Biochemist: A helical glutamate on our target, a phage baseplate plug family protein from Hyphomicrobiales, faces arginines on an antibody Fv.

The target is: MQQILITDAPDQRLSVVMNGQRCTLRMRFNTLADRWFLDLAIDDAPIITGRKMVLNIDLLEPFDLGLGSLFLAAEVEGAQPGRFELPDGSVRLYHATPDEIAAA

The starting Fv is: VH: QVQLVQSGAEVKKPGASVKVSCKASGYTFTSHRINWVRQATGQGLEWMGWIRPGSGNTGYAQKFQGRVTMTRNTSISTAYMELSSLRSEDTAVYYCARLTDDPDTNAYAYWGQGTTVTVSS VL: QSVLTQPPSVSAAPGQKVTISCSGSSSNSFFSDVSWYQQLPGTAPKLLIYDNNKRPSGIPDRFSGSKSGTSATLGITGLQTGDEADYYCGTPVPISPHKMVFGGGTKLTVL

Structural biologist: All structures and binding effects here are computed, not measured. Numbering is sequential along each chain. I mark antibody residues heavy or light; the rest belong to the target, like that glutamate, Glu61.

Biochemist: Consider heavy N106P with light S29I. Do they raise, lower or preserve binding?

Structural biologist: They lower predicted binding. Heavy Asn106 hydrogen-bonds to the Asn56 backbone, and light Ser29 grazes Glu77. Proline cannot donate that bond, but the variant has no reliable pose, and either substitution could be responsible.

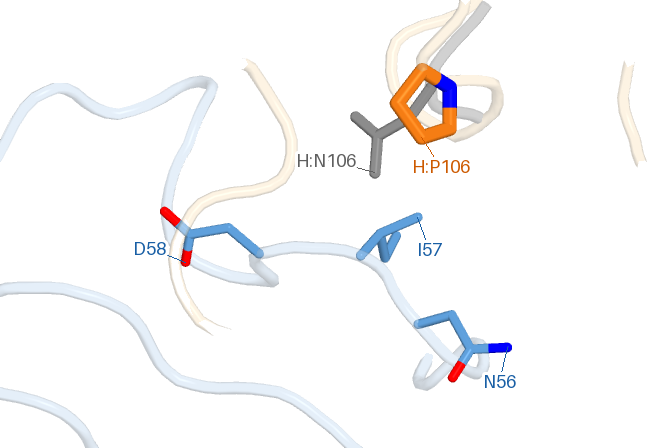
Heavy N106P near target Asn56, Ile57 and Asp58, with the old side chain gray, the new orange and target residues blue. Only one of the repeated predictions is pictured each time, with dashes for its possible hydrogen bonds; the text goes by what most predictions agree on, which may be fewer bonds.

Biochemist: How would light P97L change engagement?

Structural biologist: It strengthens predicted engagement and becomes the parent for the next round. In CDR-L3, proline rests against Asn56, Ile57, Asp58 and Phe71. Leucine keeps all but Asp58, which also loses its salt bridge to heavy Arg33. The larger aliphatic side chain may better suit hydrophobic Ile57 and Phe71.

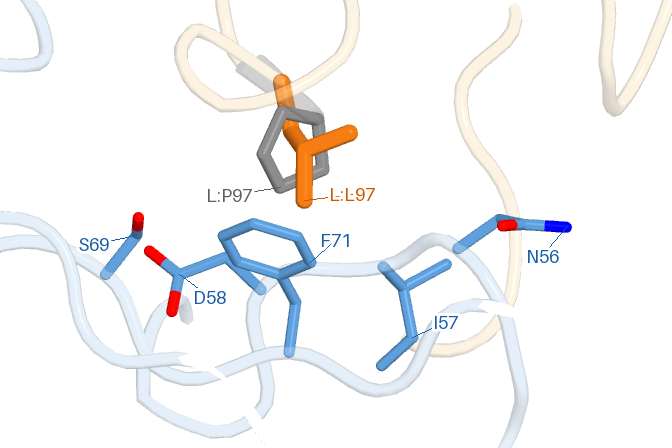
Light P97L beside target Asn56, Ile57, Asp58 and Phe71.

Biochemist: Does heavy S55F reduce binding?

Structural biologist: Yes, sharply, in the prediction. This CDR-H2 serine hydrogen-bonds to Asp64. Phenylalanine lacks the hydroxyl and may crowd that polar spot, though the variant cannot be placed confidently.

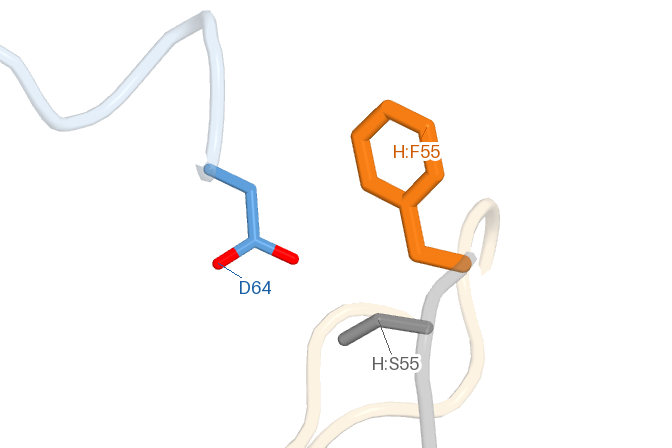
Heavy S55F beside target Asp64.

Biochemist: Relative to the parent, is light D33F tighter or looser?

Structural biologist: Looser, as modelled. The CDR-L1 aspartate only brushes Leu55 and Asn56, whereas phenylalanine presses against Asn56 and Ile57. That added contact doesn't explain the loss.

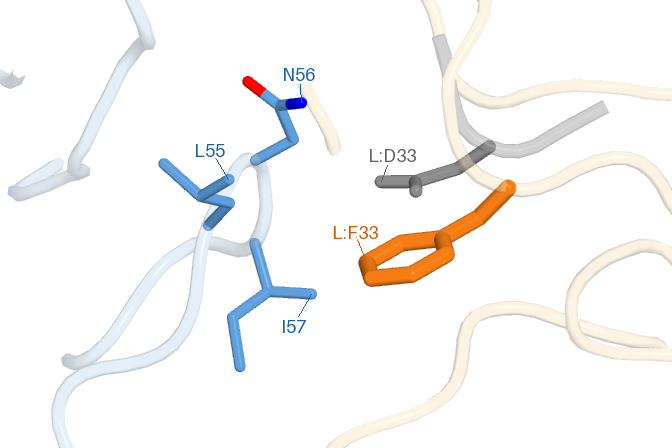
Light D33F near target Leu55, Asn56 and Ile57.

Biochemist: Take light D33I with light S96N. Does binding rise, fall or hold?

Structural biologist: Predicted binding rises, and both join the parent. Light Ile33 settles against Asn56, while light Asn96 keeps serine's contact with Ile101 and adds a hydrogen bond to its backbone. The longer polar side chain plausibly helps, but this round cannot apportion credit.

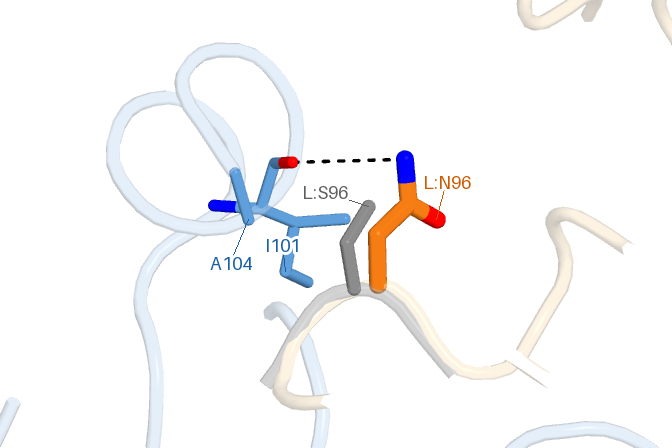
Light S96N beside target Ile101 and Ala104.

Biochemist: How would heavy D104E with light L97P alter engagement?

Structural biologist: They greatly weaken modelled engagement. Heavy Asp104 in CDR-H3 forms salt bridges with Arg51 and Lys52; the longer glutamate swaps Arg51 for Arg35. Light Pro97 touches Asn56, Ile57 and Asp58 but lacks leucine's Phe71 contact. Hydrogen bonds from heavy Pro103 to Arg51 and light Asn96 to Ile101 also disappear. Either substitution may contribute.

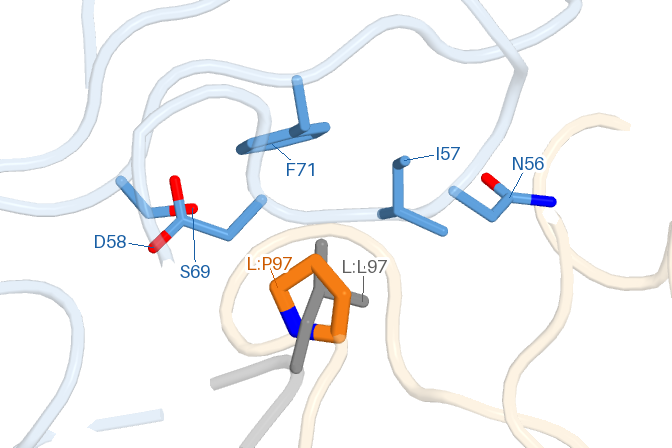
Light L97P near target Asn56, Ile57, Asp58 and Phe71.

Biochemist: Does light N96L reduce binding?

Structural biologist: Yes, the predicted drop is large. Leucine leaves Ile101 for Ala104, and its side chain cannot hydrogen-bond, suggesting that asparagine's amide matters. Heavy Ser55 and heavy Asn57 also lose their bonds to Asp64, as does light Gly69 to Glu77.

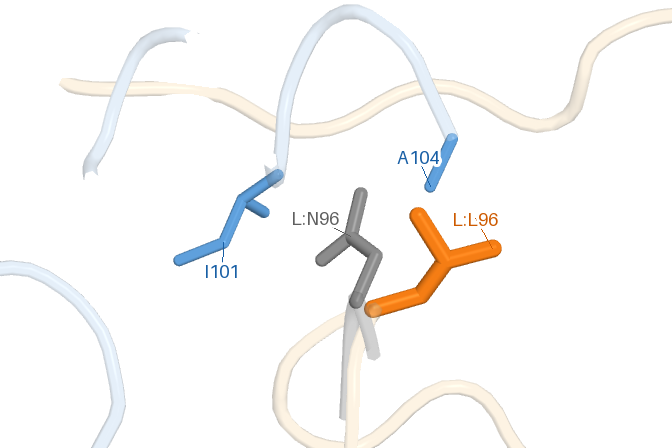
Light N96L beside target Ile101 and Ala104.

Biochemist: Is heavy D104Y with light N96F tighter or looser than the parent?

Structural biologist: Far looser, by prediction. Aromatic rings replace both the charge facing Arg51 and Lys52 and the amide bonded to Ile101. Losing those polar partners could explain it, but there is no dependable structure to check.

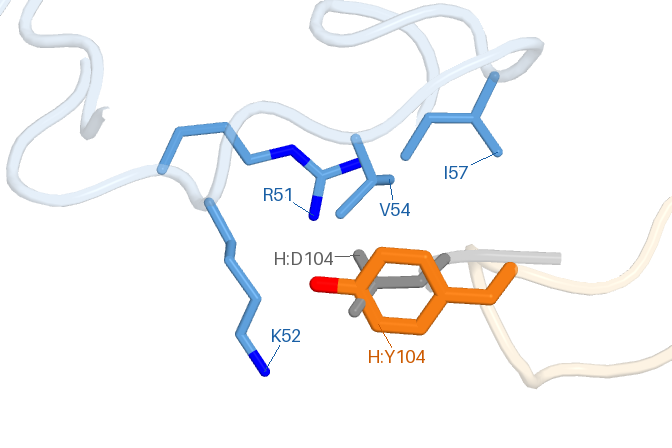
Heavy D104Y near target Arg51, Lys52 and Val54.

Biochemist: Consider light N96S with light L97P. What happens to binding?

Structural biologist: Computed binding falls steeply. Serine gives up Ile101 and just skims Ala104, although proline still reaches Ile57 and Phe71. The antibody shifts, and heavy Ser55 and heavy Asn57 lose their Asp64 bonds. These CDR-L3 positions may help seat the whole Fv.

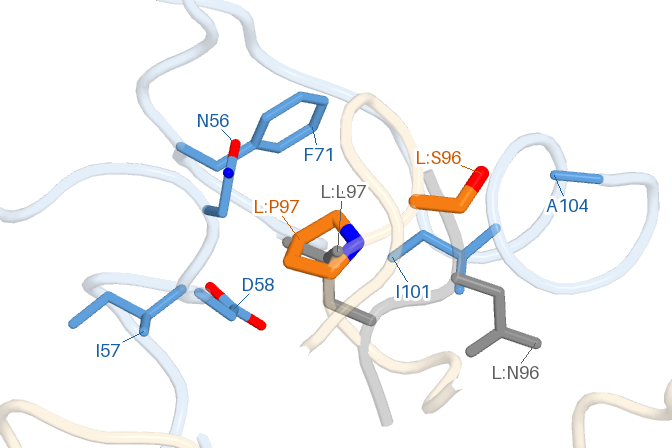
Light N96S and L97P near target Ile57, Phe71, Ile101 and Ala104.

Biochemist: How would heavy L99R change engagement?

Structural biologist: Predicted engagement is about the same, so the parent stays. Leucine has no steady target contact, while arginine forms a salt bridge with Glu61. Losses elsewhere may offset it, including heavy Arg52's packing against Glu61 and light Phe30's against Ala73.

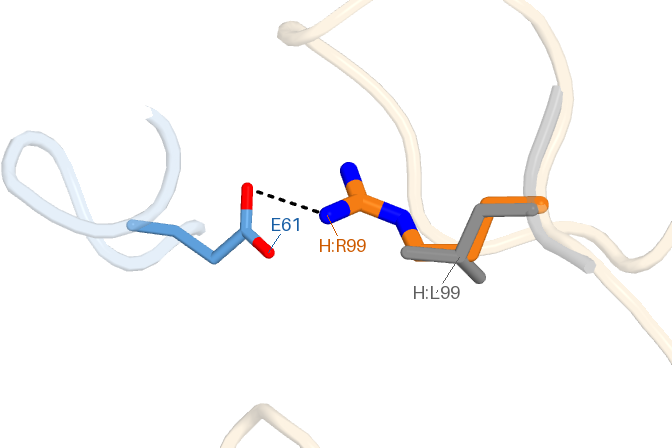
Heavy L99R beside target Glu61.

Biochemist: Does heavy R33Y with light L97P reduce binding?

Structural biologist: Yes, heavily, as computed. The pair removes the CDR-H1 arginine paired with Glu61 and the leucine lying against Ile57 and Phe71. No trustworthy pose emerges, and their effects cannot be separated here.

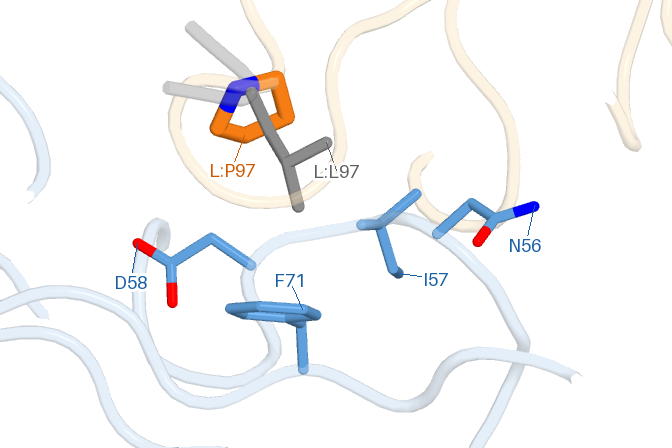
Light L97P beside target Ile57 and Phe71.

Biochemist: Against the parent, is heavy S55T with heavy D104N tighter or looser?

Structural biologist: Looser, in the model. Threonine preserves the hydrogen bond to Asp64. Asparagine hydrogen-bonds to Arg51 and touches Lys52 and Val54, but forfeits aspartate's salt bridges. Lost charge seems the likelier cause, though neither substitution is isolated.

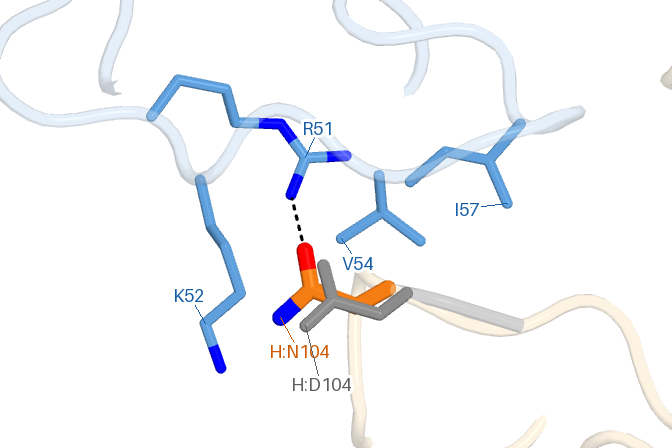
Heavy D104N near target Arg51, Lys52 and Val54.

Biochemist: Consider heavy T105I. Does it raise, lower or preserve binding?

Structural biologist: It roughly preserves predicted binding and isn't kept. Both side chains scarcely reach Ile57, so extra hydrophobicity probably has little to work on. Elsewhere, light His98 trades packing for a hydrogen bond at Glu61, and heavy Asn57 loses its Asp64 bond.

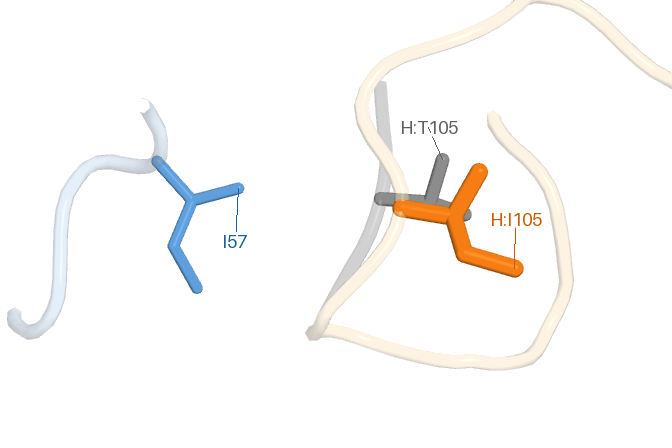
Heavy T105I near target Ile57.

Biochemist: How would heavy R33Y alone affect engagement?

Structural biologist: It severely weakens predicted engagement, even with light Leu97 present. Arginine lies against Glu61 and complements its charge, which neutral tyrosine cannot do. That is the probable cause, though the variant's placement is uncertain.

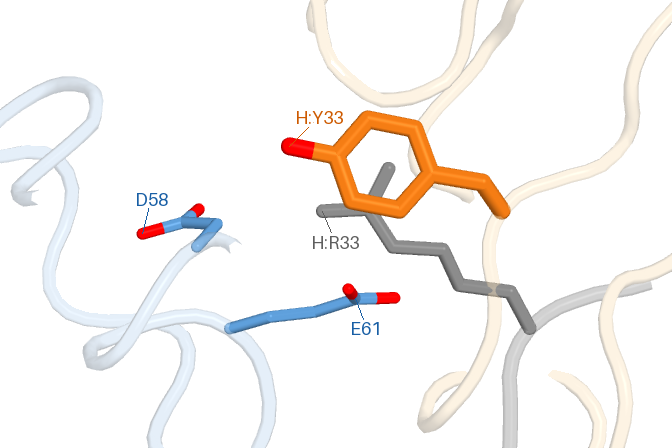
Heavy R33Y beside target Asp58 and Glu61.

Biochemist: Does light I33H with light N96W reduce binding?

Structural biologist: Yes, by a wide predicted margin. Histidine keeps the Asn56 contact, adds Ile57 and bonds to the Leu55 backbone. Tryptophan spreads over Met1, Phe71, Ala96 and Ile101 but loses asparagine's bond to the Ile101 backbone. The antibody moves, giving up contacts with Asp64, Ala73 and Glu77, so the bulk may cost more than it gains.

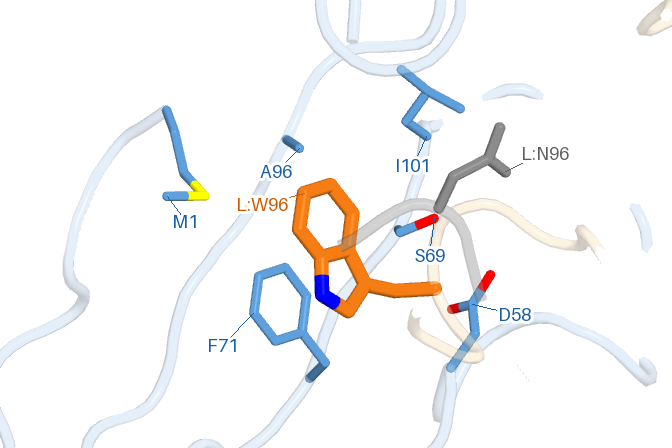
Light N96W near target Met1, Phe71, Ala96 and Ile101, with the old binder laid onto the new pose.

Biochemist: Relative to the parent, is heavy R52T tighter or looser?

Structural biologist: Much looser, as predicted. This CDR-H2 arginine forms salt bridges with Glu61 and Asp64 and hydrogen-bonds to the Glu61 backbone. Threonine merely touches Asp64, apparently lacking the reach and charge this acidic patch needs.

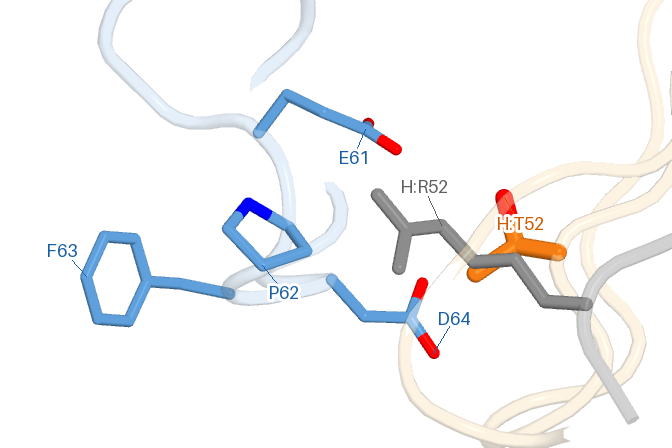
Heavy R52T beside target Glu61 and Asp64.

Biochemist: Consider heavy P103F. Does binding rise, fall or hold?

Structural biologist: Predicted binding rises, making this the parent. The backbone still hydrogen-bonds to Arg51, while the ring adds packing against Glu61 and Pro62. Heavy Asn106 and light His98 gain bonds to Asn56 and Glu61, respectively. Together these seem to outweigh losses such as heavy Asp104's contact with Val54.

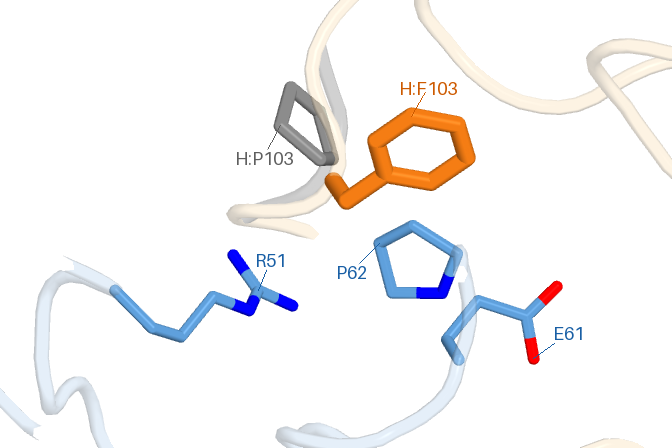
Heavy P103F near target Arg51, Glu61 and Pro62.

Biochemist: Which variant ranks highest overall?

Structural biologist: The one carrying heavy P103F and light D33I, S96N and P97L, predicted to bind far better than the start, with a confidently modelled interface.

Its sequence is: VH: QVQLVQSGAEVKKPGASVKVSCKASGYTFTSHRINWVRQATGQGLEWMGWIRPGSGNTGYAQKFQGRVTMTRNTSISTAYMELSSLRSEDTAVYYCARLTDDFDTNAYAYWGQGTTVTVSS VL: QSVLTQPPSVSAAPGQKVTISCSGSSSNSFFSIVSWYQQLPGTAPKLLIYDNNKRPSGIPDRFSGSKSGTSATLGITGLQTGDEADYYCGTPVPINLHKMVFGGGTKLTVL

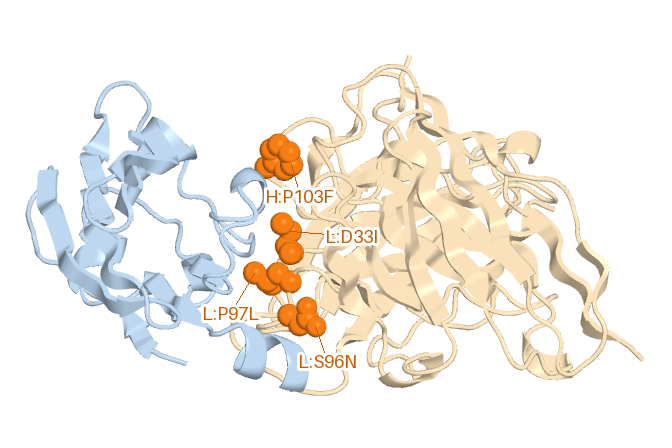
The final complex, with the target pale blue, the binder pale orange and side chains differing from the start as orange spheres.

Biochemist: What does this target want from a binder?

Structural biologist: The predictions favor matched charges: heavy Arg33 at Glu61, heavy Arg52 at Glu61 and Asp64, and heavy Asp104 at Arg51 and Lys52. They favor compact hydrogen-bond donors, with heavy Ser55 at Asp64, light Asn96 at the Ile101 backbone and possibly heavy Asn106 at Asn56. Packing comes from light Leu97 on Ile57 and Phe71 and heavy Phe103 on Glu61 and Pro62; light Ile33 fits against Asn56, though its own contribution is unresolved.

They argue against removing those charges, putting hydrophobic bulk at heavy 55 or light 96, or placing phenylalanine at light 33. Extra contact alone does not ensure better predicted binding.